Biochemist: The target is a DUF1934 domain-containing protein from Bacillaceae: MSSRSAEQVPVKIRVSTHIYNGKTKDSIEWNGFGQYLEKDNGKYIKYEETAEEGTIKTIIKITENEGLILRSGAVKMRLSFIVNKKRNGSYESPYGTFLVETDTKRMSLELSRESLSAGNFDLLYDLKMQGKSNGTYHMTIDFKEETEQK

The starting binder is a nanobody, numbered sequentially rather than by an antibody scheme: QVQLQESGGGLVQTGGSLRLSCKASGRLSDSYIVAWSRQAPGKQREFVASIMLLFGSPYYSGSVKGRFTVSRDNAKETVYLQMNDLKPEDSAVYYCAAGLPFGAPSYISLYQYWGRGTQVTVSS

A model of the two together, with the target as the first chain:
Amino acid sequence: MSSRSAEQVPVKIRVSTHIYNGKTKDSIEWNGFGQYLEKDNGKYIKYEETAEEGTIKTIIKITENEGLILRSGAVKMRLSFIVNKKRNGSYESPYGTFLVETDTKRMSLELSRESLSAGNFDLLYDLKMQGKSNGTYHMTIDFKEETEQK
Amino acid sequence: QVQLQESGGGLVQTGGSLRLSCKASGRLSDSYIVAWSRQAPGKQREFVASIMLLFGSPYYSGSVKGRFTVSRDNAKETVYLQMNDLKPEDSAVYYCAAGLPFGAPSYISLYQYWGRGTQVTVSS
């Protein structure tokens, strides 16, 4: 079998997160640019954020059975997502290093049926930090191949 | 919608102390970080200090570490910034903000809610 070539596609990215903690609901939205690629049996969304503490590089890897959110740089985070399973992870932050646990309720990736590299990643999970509940997170990531303005 | 209000600013001599307060109009979840930033005339807004409410874990910028202390009261209603050994360079409008813990403390997009600010002036 010949190896498959991977091509990174520049994409516009919107990350929307709703957080439910008791009676509180909060929403965060981030918009920016990154890369989408398919490699081997995984789909990857990659982007960077710049802060005074340094750059945070984010990689979201989605396979048939598992999702991963990996952050590196100014923070270091590893979250694993398998539907209906509790998964251990880590979060190294300026506030300290925390053991985390994800309990994934829903995870899906829908890709556009059109020829553009576009899609929606939808993730619903409970998070614990050091054994304490830290809320229910509904994260959606919409990405679409960047259209050049010329 | 959560509204934040700072208080405790004022005029103080070099070497003096002030204590700023940040109160929320509603209760903040323990999932939040509360941060202090400041902005002097002609300068960019600068991260000062923050506290992760769930664990009481503080973080400080290098310019204030050892002089400023961020804390939370026992009733979990107010976050404080104790500022000691104040210098003229600390003069600024101080803002409190609240947001979620998933990034660097200085990253503005983490903070969903902002106060209006309180002036701190340090005279020679």
């Amino acid at each position: 079998m010949s190896s498959r070539s991977a091509e990174q596609v520049p994409v516009k990215i919107r990350v929307s997160t709703h957080i439910y903690n008791g009676k509180t609901k909060d929403s965060i939205e981030w918009n920016g640019f990154g890369q989408y690629l398919e490699k081997d049996n995984g789909k990857y969304i990659k982007y960077e954020e710049t802060a005074e503490e340094g750059t945070i590089k984010t990689i979201i890897k989605i396979t048939e059975n598992e999702g991963l959110i990996l952050r590196s740089g100014a923070v270091k985070m590893r979250l694993s997502f398998i539907v209906n399973k509790k998964r251990n992870g880590s979060y190294e932050s300026p506030y300290g290093t925390f053991l985390v646990e994800t309990d994934t309720k829903r995870m899906s990736l829908e890709l556009s049926r059109e020829s553009l590299s576009a899609g929606n990643f939808d993730l619903l999970y409970d998070l614990k930090m050091q054994g304490k509940s830290n809320g229910t997170y509904h994260m959606t990531i919409d990405f679409k191949e960047e259209t050049e303005q010329k | 919608q959560v509204q934040l209000q700072e208080s405790g600013g004022g005029l103080v001599q070099t070497g003096g102390s002030l204590r700023l307060s940040c109160k929320a109009s509603g209760r903040l979840s323990d999932s939040y970080i509360v941060a202090w930033s400041r902005q002097a005339p002609g300068k960019q807004r600068e991260f000062v200090a923050s506290i992760m409410l769930l664990f009481g874990s503080p973080y400080y910028s290098g310019s204030v570490k050892g002089r400023f202390t961020v804390s939370r009261d026992n009733a979990k209603e107010t976050v404080y910034l104790q500022m000691n050994d104040l210098k003229p360079e600390d003069s600024a409008v101080y803002y409190c903000a609240a947001g979620l813990p998933f990034g660097a403390p200085s990253y503005i997009s983490l903070y969903q809610y902002w106060g209006r600010g309180t002036q701190v002036t340090v005279s020679s």

Where does it sit?

Structural biologist: Across several target strands and adjoining loops. Its CDR2 gathers around the target's Tyr95, Phe98 and Met129, while CDR3 reaches hydrophobic residues such as Ile19, Met77 and Leu127 and the acidic loop carrying Glu52 and Glu53. Every structure and binding verdict here comes from computation, not experiment.

Biochemist: With that design as the baseline, what does Tyr59Trp do?

Structural biologist: Tyr59, in CDR2, rests against the target's Glu53, Pro94 and Tyr95. With tryptophan, the modelled interaction gets weaker. The mutant cannot be placed reliably, so its contacts are unknown, but the larger ring may fit poorly against these loops.

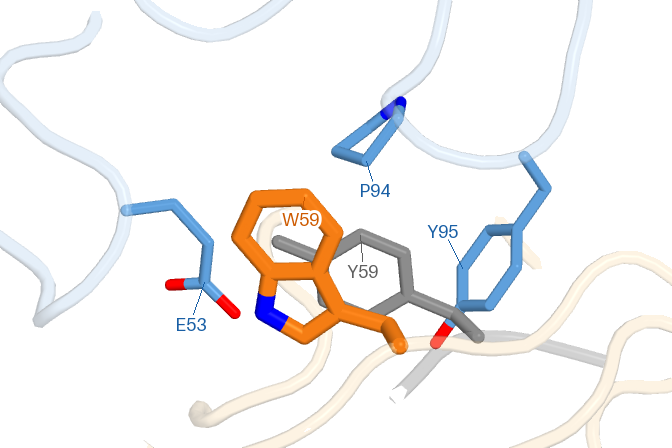
Tyr59Trp, with the old side chain in gray, the new one in orange, and target residues Glu53, Pro94 and Tyr95 in blue. Only one of the repeated predictions is pictured each time, with dashes for its possible hydrogen bonds; only those that persist from model to model count as bonds in the text.

Biochemist: What about Phe55Leu?

Structural biologist: This CDR2 phenylalanine touches the target's Phe98 and Gln130. The mutant performs about the same in silico, so the baseline stays. Leucine keeps the Phe98 contact and gives up Gln130, suggesting that an aromatic ring is dispensable here.

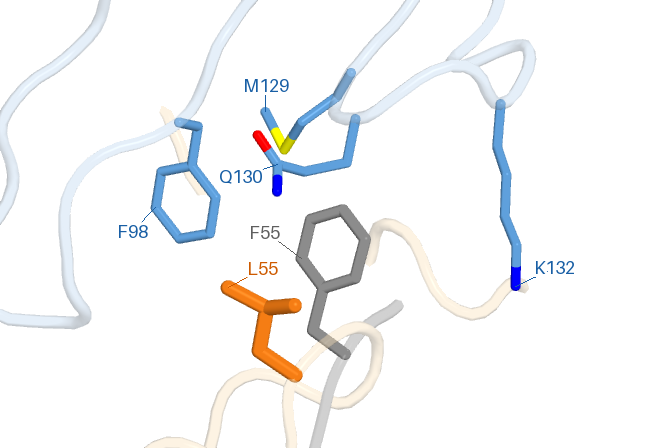
Phe55Leu beside target residues Phe98, Met129, Gln130 and Lys132.

Biochemist: And Ile33Leu, in CDR1?

Structural biologist: Ile33 leans on the target's Tyr95. The substitution is expected to hurt. No dependable binding geometry emerges, so I can only infer that shape matters: leucine is similarly hydrophobic but branches farther from the backbone.

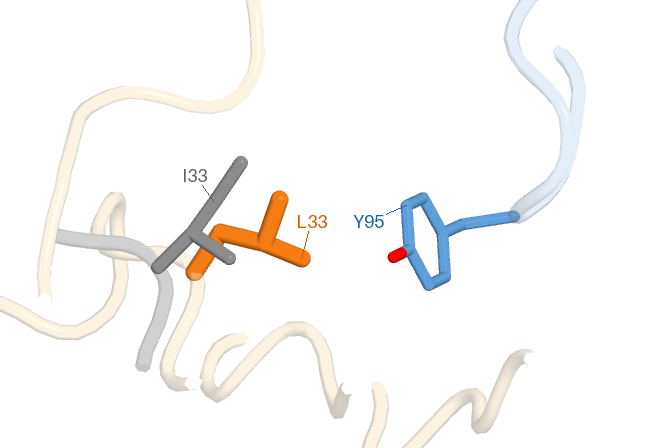
Ile33Leu next to the target's Tyr95.

Biochemist: How does Met52Arg fare?

Structural biologist: Met52, in CDR2, nestles among the target's Tyr95, Phe98 and Met129. The modelled interaction gets much weaker. The mutant's placement is uncertain, but burying a charge among those aromatic and nonpolar side chains would probably be costly.

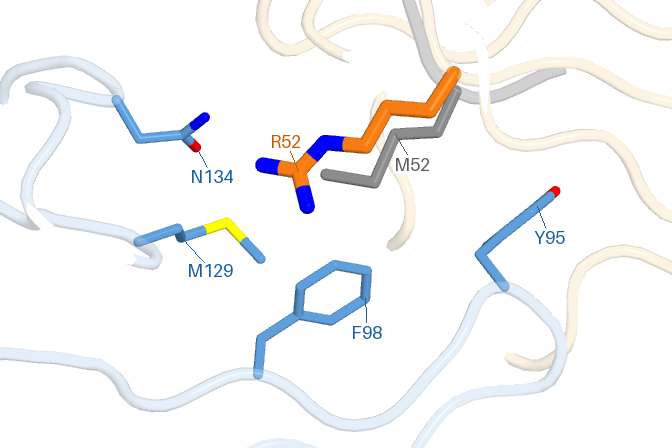
Met52Arg laid onto the earlier design's pose, with target residues Tyr95, Phe98, Met129 and Asn134.

Biochemist: What happens with Tyr59Arg?

Structural biologist: This replaces the ring lying against the target's Glu53, Pro94 and Tyr95, and the mutant underperforms badly in silico. Arginine could in principle pair with Glu53, but there is no trustworthy pose to support that. Losing the ring's packing is a plausible cause.

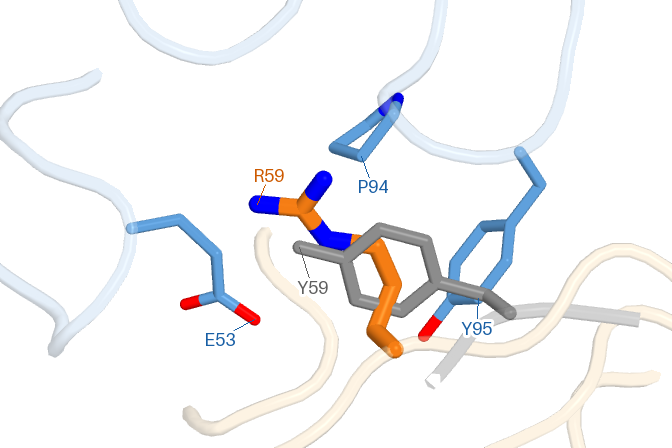
Tyr59Arg with the target's Glu53, Pro94 and Tyr95.

Biochemist: In CDR3, what does Tyr107Thr do?

Structural biologist: Tyr107 hydrogen-bonds to the target's Trp30 and lies against Trp30, Glu49 and Ala51. With threonine, the modelled interaction gets stronger, and this becomes the baseline. Thr107 only grazes Ala51, while the binder's Leu54 gains contact with the target's Met129. The local contacts don't explain the gain; perhaps a smaller residue lets the nanobody settle better.

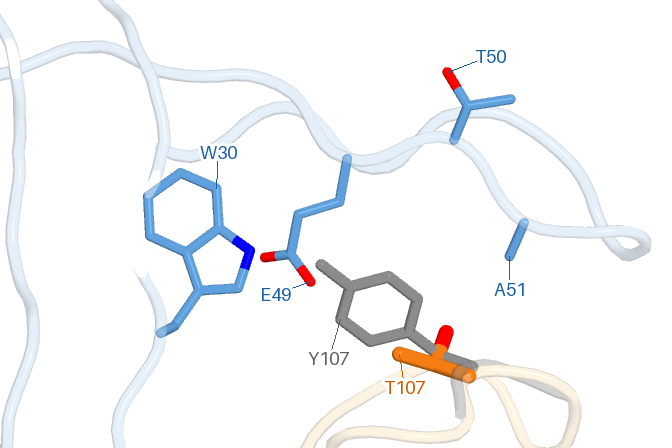
Tyr107Thr near target residues Trp30, Glu49, Thr50 and Ala51.

Biochemist: And Thr107Phe from there?

Structural biologist: Threonine has just that glancing contact with the target's Ala51. Phenylalanine is expected to hurt. It reaches the target's Ala51, Gly54, Thr55, Ile56 and Ala74, but the binder's Ala104 loses contact with the target's Glu53. A ring here may make its own contacts at the expense of the surrounding loop.

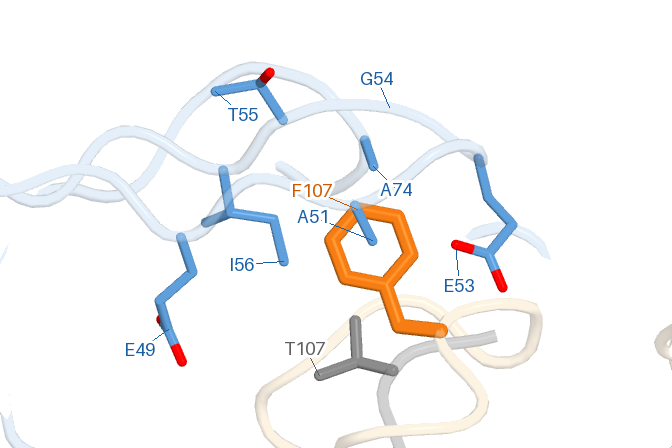
Thr107Phe among target residues including Ala51, Glu53, Gly54, Thr55, Ile56 and Ala74.

Biochemist: What about its neighbour, with Ser106Leu?

Structural biologist: Ser106 sits against the target's Glu52 and hydrogen-bonds to its backbone, while bonding to Glu53 through both side chain and backbone. The mutant underperforms in silico. The nanobody shifts, with Leu106 touching the target's Ile56 and making a backbone hydrogen bond to Glu49. New contacts include a salt bridge from binder Arg45 to target Glu52, but the backbones of binder Pro101 and Phe102 lose their bonds to target Tyr91 and Arg71. Serine probably helps hold CDR3 in position.

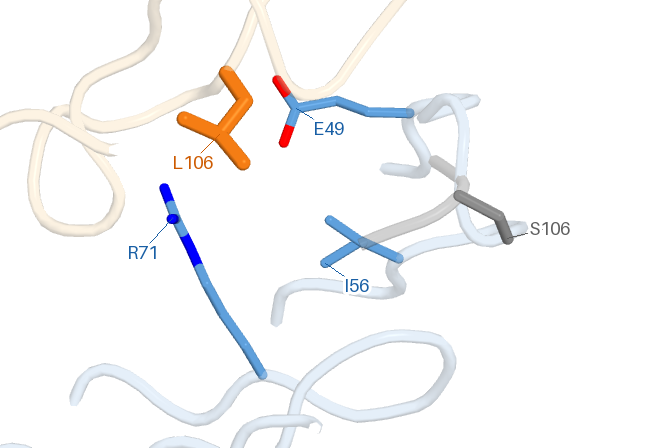
Ser106Leu, with the old binder laid onto the new pose, beside target residues Glu49, Ile56 and Arg71.

Biochemist: How does Tyr59Ser compare?

Structural biologist: Again the tyrosine starts against the target's Glu53, Pro94 and Tyr95. The modelled interaction becomes far weaker. Serine hydrogen-bonds to the Pro94 backbone and still touches Tyr95, but binder Leu54 loses target Met129. Taken with tryptophan and arginine, this suggests that the site suits a ring of tyrosine's size.

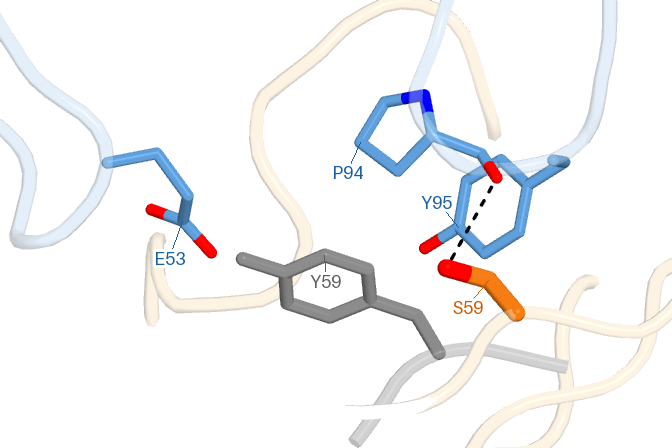
Tyr59Ser alongside target residues Glu53, Pro94 and Tyr95.

Biochemist: What does Leu54Ile change?

Structural biologist: Leu54, in CDR2, contacts the target's Met129 and Lys132. Predicted binding is essentially unchanged, and leucine stays. Isoleucine keeps only Lys132, and binder Ser29 loses a hydrogen bond to target Asn21, so those lost contacts may contribute little.

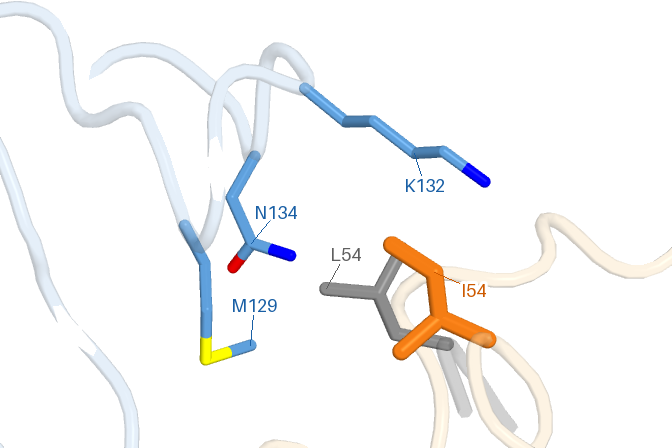
Leu54Ile with the target's Met129, Lys132 and Asn134.

Biochemist: And Ser31Asn?

Structural biologist: Ser31, in CDR1, scarcely reaches the target's Asn21, Asn134 and Tyr137. This mutant outperforms the baseline in silico and replaces it. Asn31 lies against Asn21 and Asn134 and hydrogen-bonds to them and to the target's Ser133 backbone. Elsewhere, binder Phe102 gains contact with Asn134 but loses its bond to target Arg71, and binder Ser29 and Leu54 let go of target Asn21 and Met129. The longer amide seems to span a gap to polar partners, outweighing those losses.

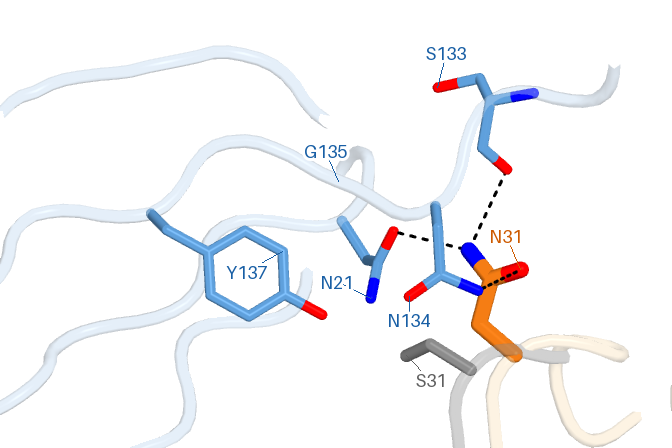
Ser31Asn among target residues Asn21, Ser133, Asn134, Gly135 and Tyr137.

Biochemist: On the Ser31Asn + Tyr107Thr baseline, what does Leu100Tyr do?

Structural biologist: Leu100, in CDR3, lies across the target's Ile19, Asp26 and Ile28. The substitution is expected to help and is carried forward. Tyrosine keeps that packing and adds a hydrogen bond to Asp26, which likely suits a patch that is partly greasy and partly acidic. The binder's Ser29, Leu54 and Phe102 also recover the contacts they just lost, while Phe102 leaves target Asn134.

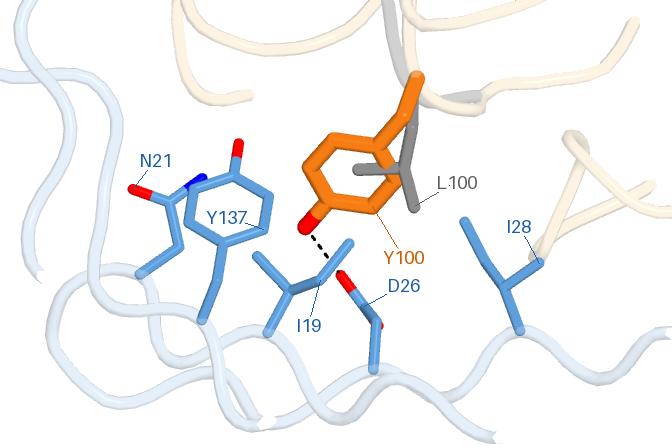
Leu100Tyr with target residues Ile19, Asn21, Asp26, Ile28 and Tyr137.

Biochemist: What about Tyr100Phe?

Structural biologist: That removes only the hydroxyl that bonds to the target's Asp26. The modelled interaction weakens. Phenylalanine still covers Ile19, Asp26 and Ile28, but the hydrogen bond is gone, as is the one from binder Phe102 to target Arg71. This points to the hydroxyl as an important part of tyrosine's advantage.

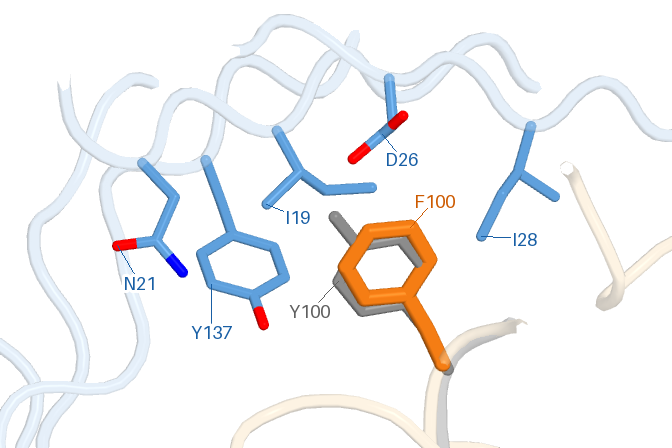
Tyr100Phe beside the target's Ile19, Asn21, Asp26, Ile28 and Tyr137.

Biochemist: How does Thr107Phe behave on this baseline?

Structural biologist: Thr107 still just brushes the target's Ala51. Here the mutant underperforms by a wide margin in silico. The ring meets the target's Ile56 and Val75, and the nanobody moves. Although new contacts form, including the salt bridge from binder Arg45 to target Glu52, the binder's Ser50 and Ser57 lose their hydrogen bonds to target Tyr95, and Ser57 its packing too. Bulk at 107 again appears to disturb contacts elsewhere.

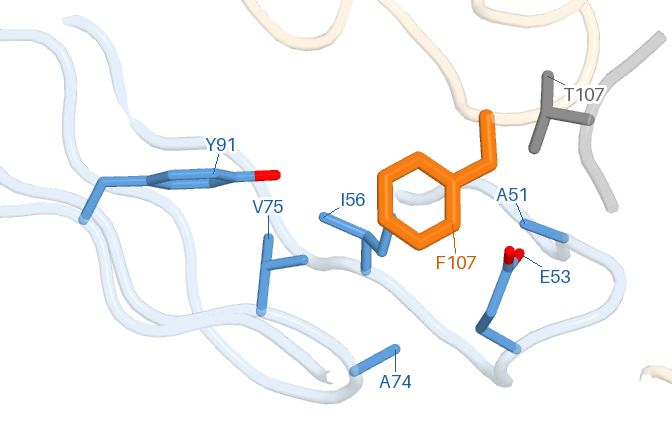
Thr107Phe near target residues Ala51, Glu53, Ile56, Ala74, Val75 and Tyr91.

Biochemist: And Leu110Phe?

Structural biologist: Leu110, in CDR3, makes marginal contact with the target's Ile28. The substitution is expected to hurt. Phenylalanine does settle against Ile28, but the backbone of binder Gly103 loses its hydrogen bond to target Tyr91, perhaps because the larger side chain nudges the loop.

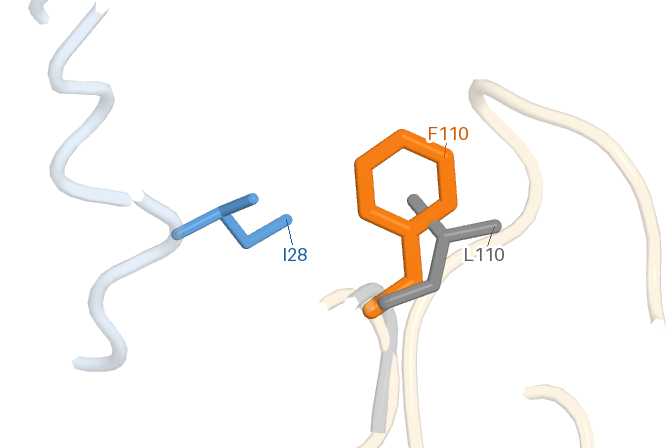
Leu110Phe next to the target's Ile28.

Biochemist: Which design comes out best overall?

Structural biologist: Ser31Asn + Leu100Tyr + Tyr107Thr, which far outperforms the starting design in silico and has a confidently predicted interface: QVQLQESGGGLVQTGGSLRLSCKASGRLSDNYIVAWSRQAPGKQREFVASIMLLFGSPYYSGSVKGRFTVSRDNAKETVYLQMNDLKPEDSAVYYCAAGYPFGAPSTISLYQYWGRGTQVTVSS

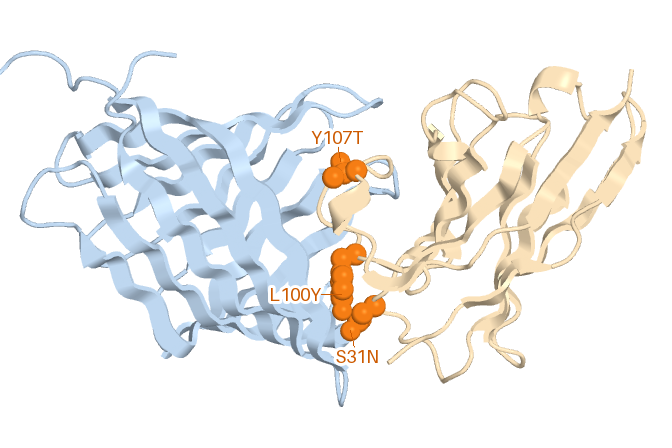
The whole final complex, with the target in pale blue, the binder in pale orange, and side chains that differ from the start as orange spheres.

Biochemist: So what does this target want from a binder?

Structural biologist: The predictions favor close packing around the target's Tyr95, supplied by binder Ile33, an uncharged, hydrophobic Met52 and the ring of Tyr59, with hydrogen bonds from Ser50 and Ser57. In CDR3, Phe102 lies among the target's Met77, Tyr91, Leu127, Met129 and Tyr137, though no mutant tests it.

They also favor well-placed polar groups on the binder: an amide at 31 for target Asn21 and Asn134, tyrosine at 100 for target Asp26, and serine at 106 for the acidic loop. Position 107 does best with threonine, the smallest residue tried, while 54 and 55 tolerate the modest hydrophobic swaps examined.

They argue against arginine at 52, leucine at 33 or 106, replacing Tyr59, and aromatic bulk at 107 or 110. Extra contact at one side chain is not expected to help if it unseats the rest of the interface.